# Minibinder design against a winged-helix DNA-binding domain

Target, from a Bacillota winged-helix DNA-binding domain protein: MKLPMRFRILHLISEKENMGVDEVMEALRPEYGGERQWKRGVIYDHLRALKAVGMIETTDVSLDEKGNLVEKFKITDYGKSRLRYLPEGWSN

Starting minibinder, 93 residues: MREEIKRKIEELVRRYPDEPDRLASEVAELAEEEGVSPEEAAILLLEVFKELGENEEDLEEAEEFFRNHPDQAVLYLLFAPWEEVKDFVRENQ

A model of the two together, with the target as the first chain:
């Protein structure tokens, strides 16, 4: 069963700490790269939504080579509790 | 009990008209407080949207689909933007 992208992002961040937009896109491209909504801005919006409701939190803020702000995340205890909706036996 | 919870969900919808992520979080918390399954809460949210007169064809398709797939109802109705929900329902019919 294919998870909705936002929930899969939450799940991914639960497995790997210090994830940002680029890390998420690299990891999930095989699963979602062909979808209409596979866009950097949409991925970033998912991360902002998860942070806004307290499921992930910022672990690092830095600047890239162009001077753009780069934010990375880890899952919170609340985010872990919401992973209980993962279907039984689901694995990538 | 079902109608009371549905009425509370309608209040949340009216309170957060442009904040879908906050609405979803509040619906999930309401379900926990009331002892209602998150699957039932997600379905009730759809029923509220139907009664408010939003795009009825897409909502009816989604309601029919998710009543038959309650495990996916929570994931898509509470964790995905509506455009992704519509795409998913169309692709899996």
């Amino acid at each position: 069963m294919k998870l909705p992208m936002r929930f899969r992002i939450l799940h991914l961040i639960s497995e790997k700490e210090n994830m940002g937009v680029d890390e998420v896109m690299e990891a999930l491209r095989p699963e979602y790269g062909g979808e209409r909504q596979w866009k950097r801005g949409v991925i970033y919006d998912h991360l902002r939504a998860l942070k806004a409701v307290g499921m992930i939190e910022t672990t690092d803020v830095s600047l890239d080579e162009k001077g753009n702000l780069v934010e990375k995340f880890k899952i919170t205890d609340y985010g872990k509790s919401r992973l209980r909706y993962l279907p039984e036996g689901w694995s990538n | 009990m079902r109608e009371e919870i549905k009425r509370k969900i309608e209040e949340l919808v009216r309170r957060y008209p442009d904040e879908p992520d906050r609405l979803a979080s509040e619906v999930a918390e309401l379900a926990e407080e009331e002892g209602v399954s998150p699957e039932e809460a997600a379905i009730l949210l759809l029923e509220v949207f139907k009664e408010l007169g939003e795009n009825e064809e897409d909502l009816e398709e989604a309601e029919e689909f998710f009543r038959n797939h309650p495990d996916q109802a929570v994931l898509y109705l509470l964790f995905a933007p509506w455009e992704e929900v519509k795409d998913f329902v169309r692709e899996n019919q």

The site centers on a nonpolar patch formed by target P4, F7, M55, Y85 and P87, which the binder covers with V74, L75, Y76 and F79 of helix 5. Around it, D21 and E32 of binder helix 2 pair with target R6 and R82, and E83 and D87 of helix 6 pair with target R36. Target residues are always labeled as such; all others belong to the binder. The structures and all changes in binding are predictions, not measurements.

1. E83L, E84R and D87E together rank worse than the starting design. In helix 6, E83 and D87 originally form salt bridges with target R36, while E84 hydrogen-bonds to the backbone of target M5. The variant cannot be placed reliably, but removing acids and adding a positive charge near an arginine may be unfavorable.

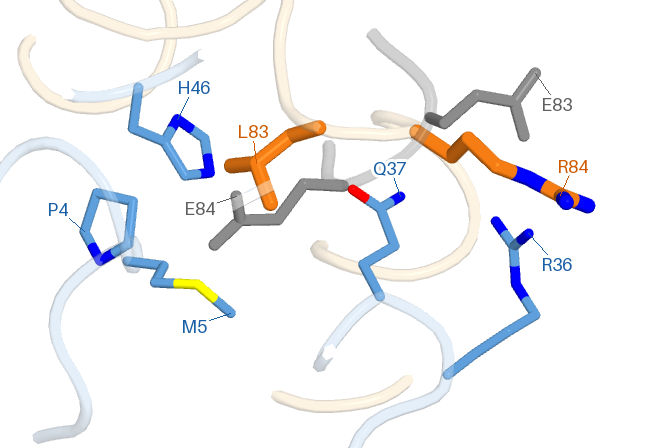
E84R and E83L overlaid on the earlier pose near target P4, M5 and R36, with old side chains gray, new ones orange and target residues blue. In every panel, a dashed line is a polar contact in that particular model; the text goes by what most predictions agree on, which may be fewer bonds.

2. With E84W and D87E, predicted affinity decreases. Tryptophan removes the like-charge pairing of E84 with target E35, but may fit poorly where the glutamate meets target P4 and M5. Its actual position is uncertain, and the longer acid at 87 could also contribute.

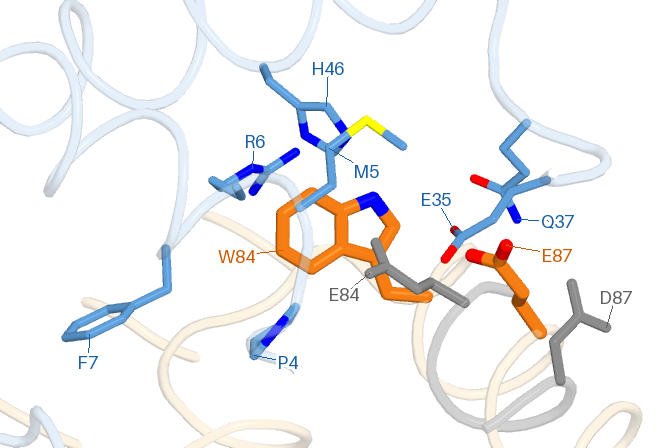
E84W and D87E on the earlier pose, near target P4, M5 and E35.

3. Y76F, P81W and E83D rank worse. Phenylalanine lacks the hydroxyl of Y76, which hydrogen-bonds to the backbone of target K2. Tryptophan replaces a compact loop proline resting on target H46, and aspartate shortens the reach toward target R36. No dependable pose emerges to show which matters.

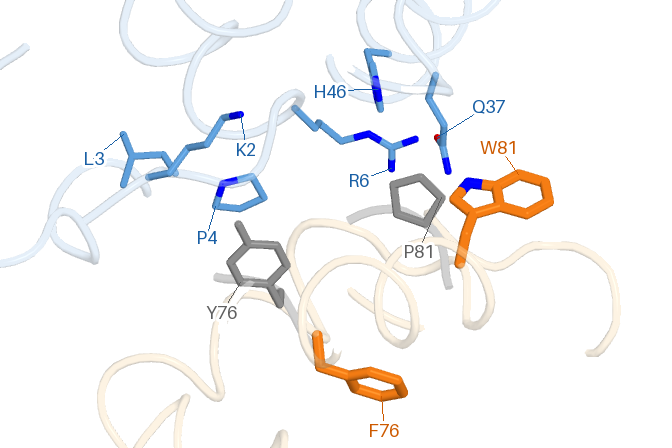
P81W and Y76F on the earlier pose, with target K2, P4 and H46.

4. Combining E32Y, P38L, D71Y and Q72T lowers predicted affinity. The replacements remove the charge that pairs with target R82 and alter the side chains lying against target Y85 (P38) and target M1 (Q72). D71 has no steady contact to lose, and the new contacts are unresolved.

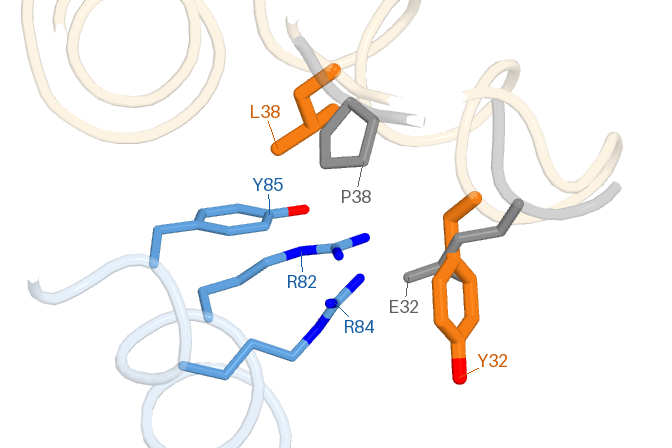
E32Y and P38L on the earlier pose, beside target R82, R84 and Y85.

5. The pair Y76E and D87E ranks worse. Y76 lies against target P4, and a charged glutamate is plausibly a poor partner for that nonpolar ring, although the variant's placement is unclear. D87E is never tried alone, so its share is unknown.

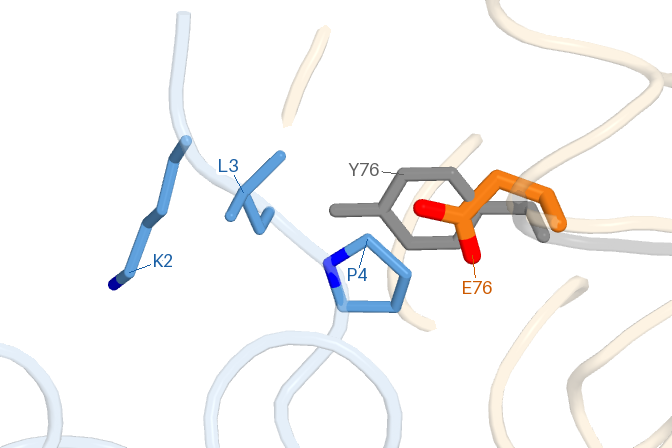
Y76E on the earlier pose, next to target K2, L3 and P4.

6. Predicted affinity decreases with F79D and E84Q. F79 nestles among target F7, M55, R82 and Y85, where aspartate would probably lose packing and bury a charge. Glutamine removes the like charge near target E35, but any benefit is not enough, and the complex has no well-defined arrangement.

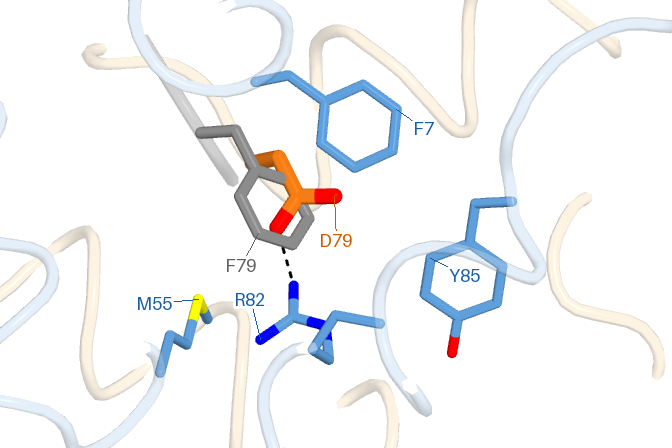
F79D among target F7, M55, R82 and Y85.

7. D21N with E84L ranks worse, leaving the starting design as the running best. Asparagine cannot keep the salt bridge from D21 to target R6, and a leucine side chain cannot hydrogen-bond to target M5. Either loss could matter, though no trustworthy pose confirms it.

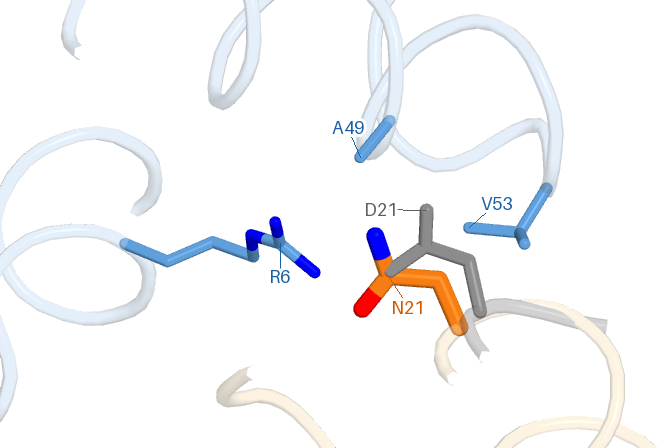
D21N on the earlier pose, near target R6, A49 and V53.

8. E32D and Q72Y increase predicted affinity and are carried forward. The shorter acid at 32 keeps the salt bridge to target R82 and also pairs with target R84. Where glutamine only rests on target M1, Y72 also hydrogen-bonds to its backbone and reaches target P87. H69 and F88 close in on target M1, while F79 loses contact with target R82. Either replacement could account for the gain.

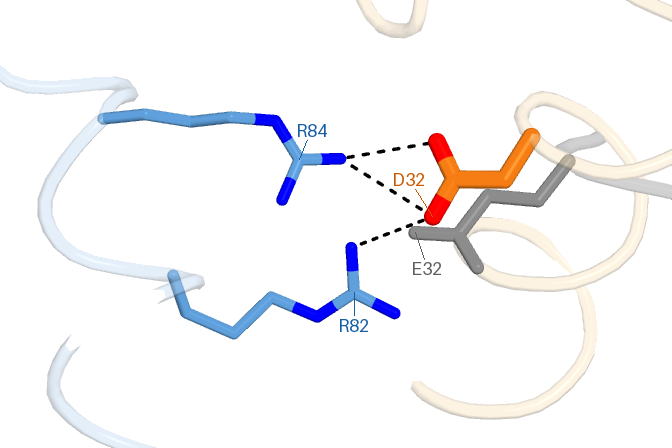
E32D with target R82 and R84.

9. R22E, Y72F, E83Q and E84D rank worse than the new running best. R22 and E83 only graze the target, whereas Y72 and E84 hydrogen-bond to the backbone at target M1 and M5. Removing the hydroxyl or shortening the acid may break those bonds, but the variant's contacts cannot be read reliably.

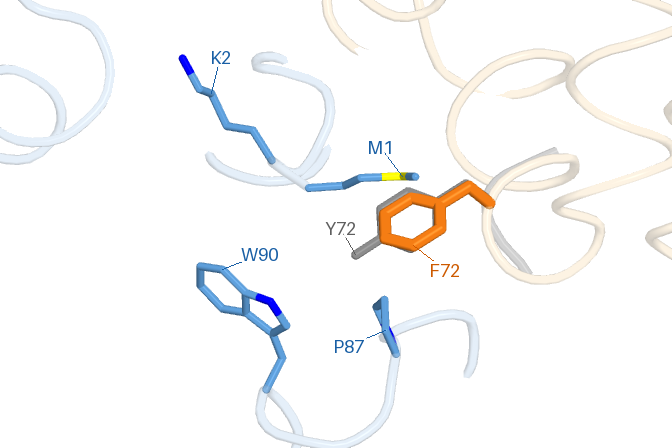
Y72F near target M1, K2, P87 and W90.

10. With E29I and P81V, predicted affinity decreases sharply. E29 only brushes target Y78 and R82, and P81 leans on target H46. These light contacts do not explain so large a loss, and the new pose is uncertain. The β-branched side chains might disturb the binder's own helix or loop.

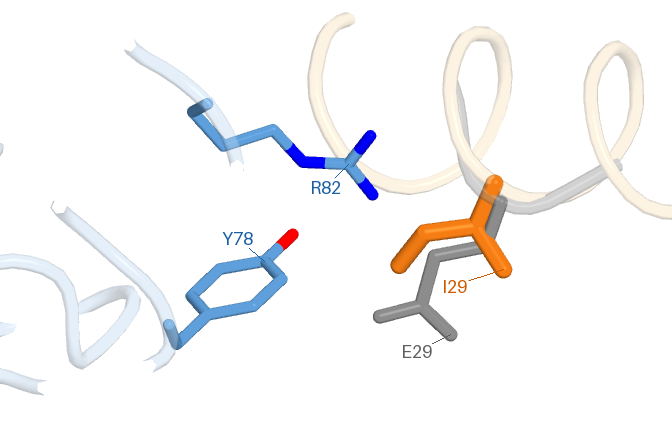
E29I on the earlier pose, beside target Y78 and R82.

11. E29R, L52T, H69R and A80L rank better, giving a new running best. R29 lies against target Y78, as suits an arginine beside an aromatic ring, and L80 meets target R6, where alanine only skims target P4. T52 has no steady target contact, and R69 touches target M1 less than histidine does. L78 gains target Y85 and F79 gains target R6 and L10, while the Y76 bond to target K2 and the P81 contact with target H46 are among the losses. The added packing plausibly outweighs them.

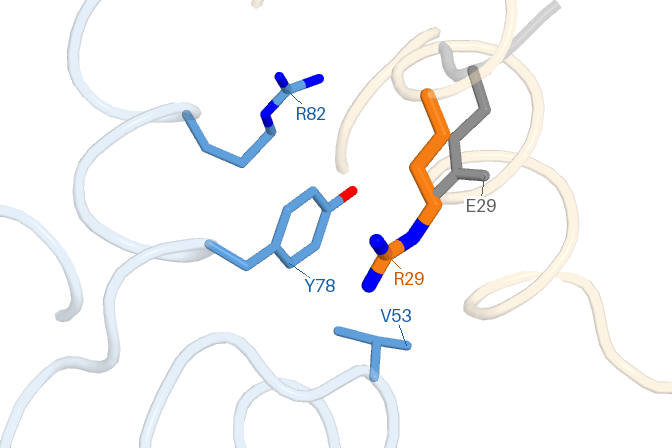
E29R with target V53, Y78 and R82.

12. I5V, S25D and L59V greatly increase predicted affinity, and all are kept. Like serine, D25 touches target V53 and hydrogen-bonds to target Y78, but it adds a salt bridge to target R82. D32 gives up that arginine, E84 loses a salt bridge to target R6, and R29 gains a hydrogen bond to the backbone of target V53. Since V5 and V59 make no steady target contact, D25 is the likeliest cause, though it is not isolated.

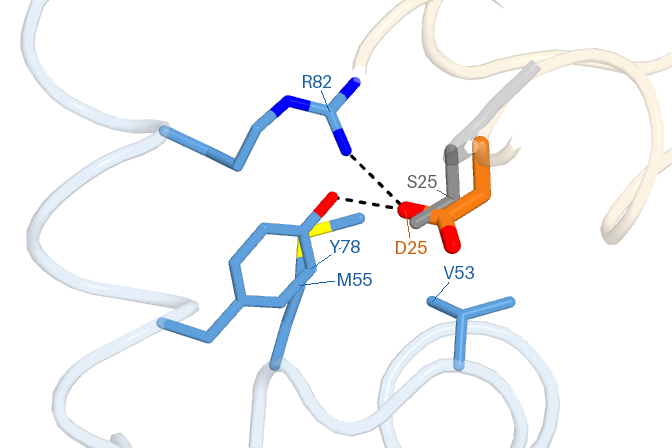
S25D among target V53, M55, Y78 and R82.

13. The set P38L, F65L, Y76L and L78H ranks far worse. In the running best, P38 sits against target Y85, Y76 covers target P4, F65 grazes target M1, and the L78 backbone hydrogen-bonds to target R82. Reshaping these positions together may unseat helix 5, but no reliable pose identifies the cause.

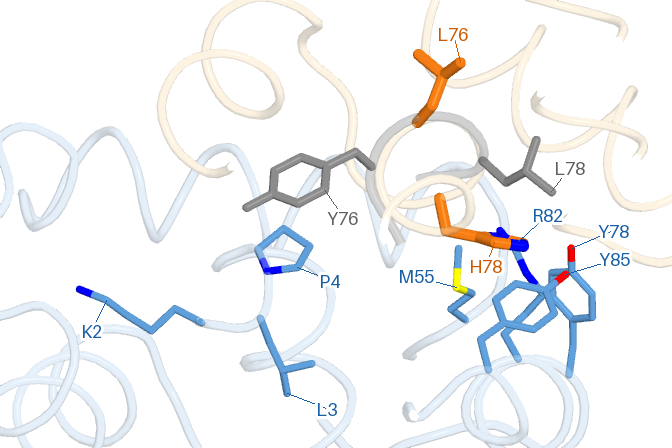
L78H and Y76L on the earlier pose, with target P4, R82 and Y85.

14. D32E, D71A and L75Y cause a large decrease in predicted affinity. L75 fits between target P4, F7, Y85 and P87, a pocket that may be too tight for tyrosine and its polar hydroxyl. The new arrangement is unresolved, and changes to the D32 salt bridge with target R84 or the faint D71 contact with target P87 could contribute.

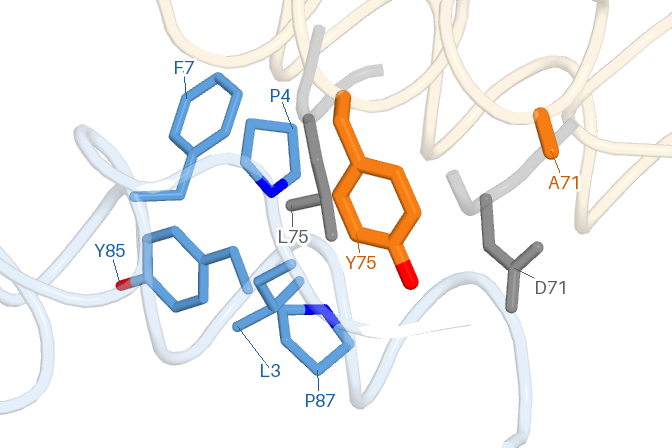
L75Y and D71A near target P4, F7, Y85 and P87.

15. D21W with L75Y ranks far worse, again without a clear pose. This strengthens the suspicion that tyrosine does not suit position 75. However, tryptophan also removes the D21 salt bridge to target R6 and adds bulk beside target A49, so the effects cannot be separated.

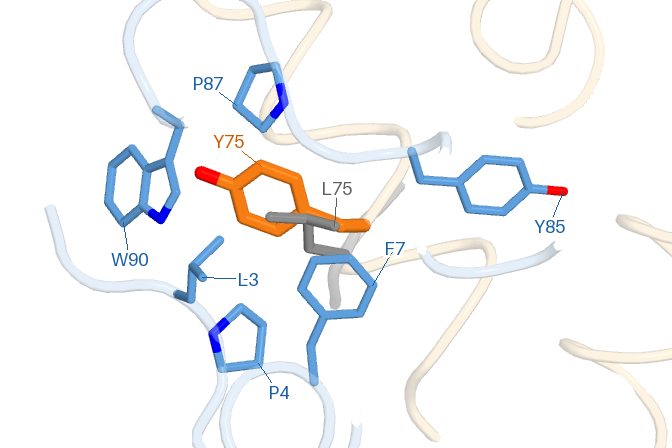
L75Y among target L3, P4, F7, Y85 and P87.

16. Predicted affinity increases with E10A and Y76T, which both enter the running best. Position 10 has no steady target contact before or after, and T76 still touches target P4. F88 now settles on target M1 and P4, and N92 on target M1, although F79 loses target L10. The smaller threonine may make room for helix 6, while alanine may help stabilize helix 1.

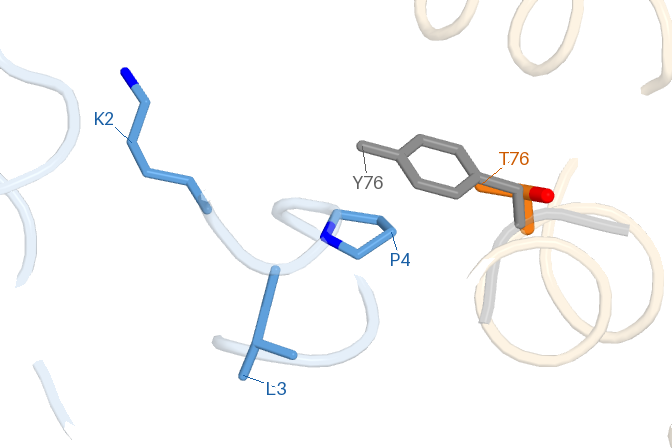
Y76T beside target K2, L3 and P4.

17. D25Y and F88M rank far worse. Y25 touches target V53 and M55 but forfeits the hydrogen bond to target Y78 and the salt bridge to target R82. M88 does not keep the hold of F88 on target M1 and P4. R29 and Y72 also lose their hydrogen bonds to the target backbone, so both regions may contribute to the decline.

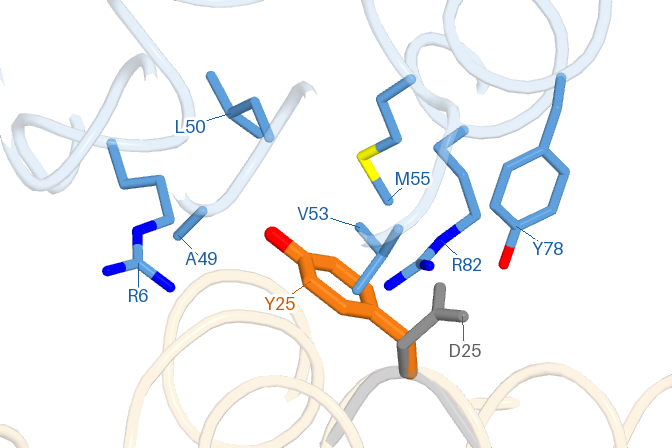
D25Y with target V53, M55, Y78 and R82.

The best design overall comes from trial 16 and ranks far better than the start, with a confidently predicted interface. It carries I5V, E10A, S25D, E29R, E32D, L52T, L59V, H69R, Q72Y, Y76T and A80L.

Final sequence: MREEVKRKIAELVRRYPDEPDRLADEVARLADEEGVSPEEAAILLLEVFKETGENEEDVEEAEEFFRNRPDYAVLTLLFLPWEEVKDFVRENQ

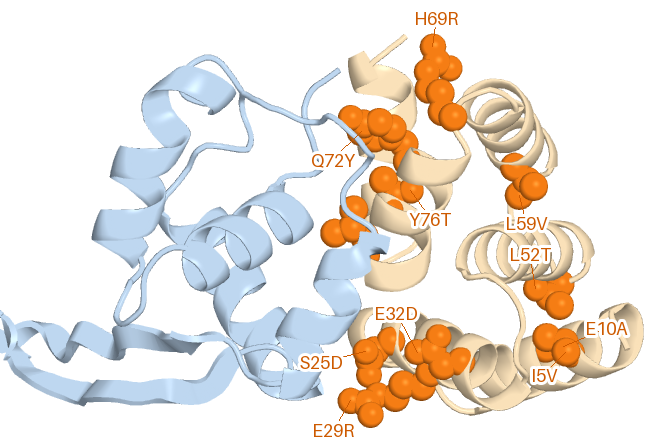
The final complex, with the target pale blue, the binder pale orange and side chains that differ from the start as orange spheres.

The predictions favor a nonpolar center bordered by acids. In the center, L75 fits against target P4, F7, Y85 and P87, and aromatic F79 against target F7, M55, R82 and Y85. P38 and V74 also cover target Y85, and L80 rests on target R6. Along helix 2, D21, D25 and D32 pair with target R6, R82 and R84 respectively, while the long R29 lies on target Y78. At the target's N terminus, the favored combination is aromatic Y72 and F88 around target M1 and P4, with a small T76 alongside. E91 supplies an acid for target R36.

The predictions disfavor variants that put a charge at 76 or 79, enlarge L75 to tyrosine, or remove the acids facing the target's arginines. Every variant replacing P38, P81 or E84 also ranks worse. Because all replacements come in groups, these preferences are inferences about individual positions.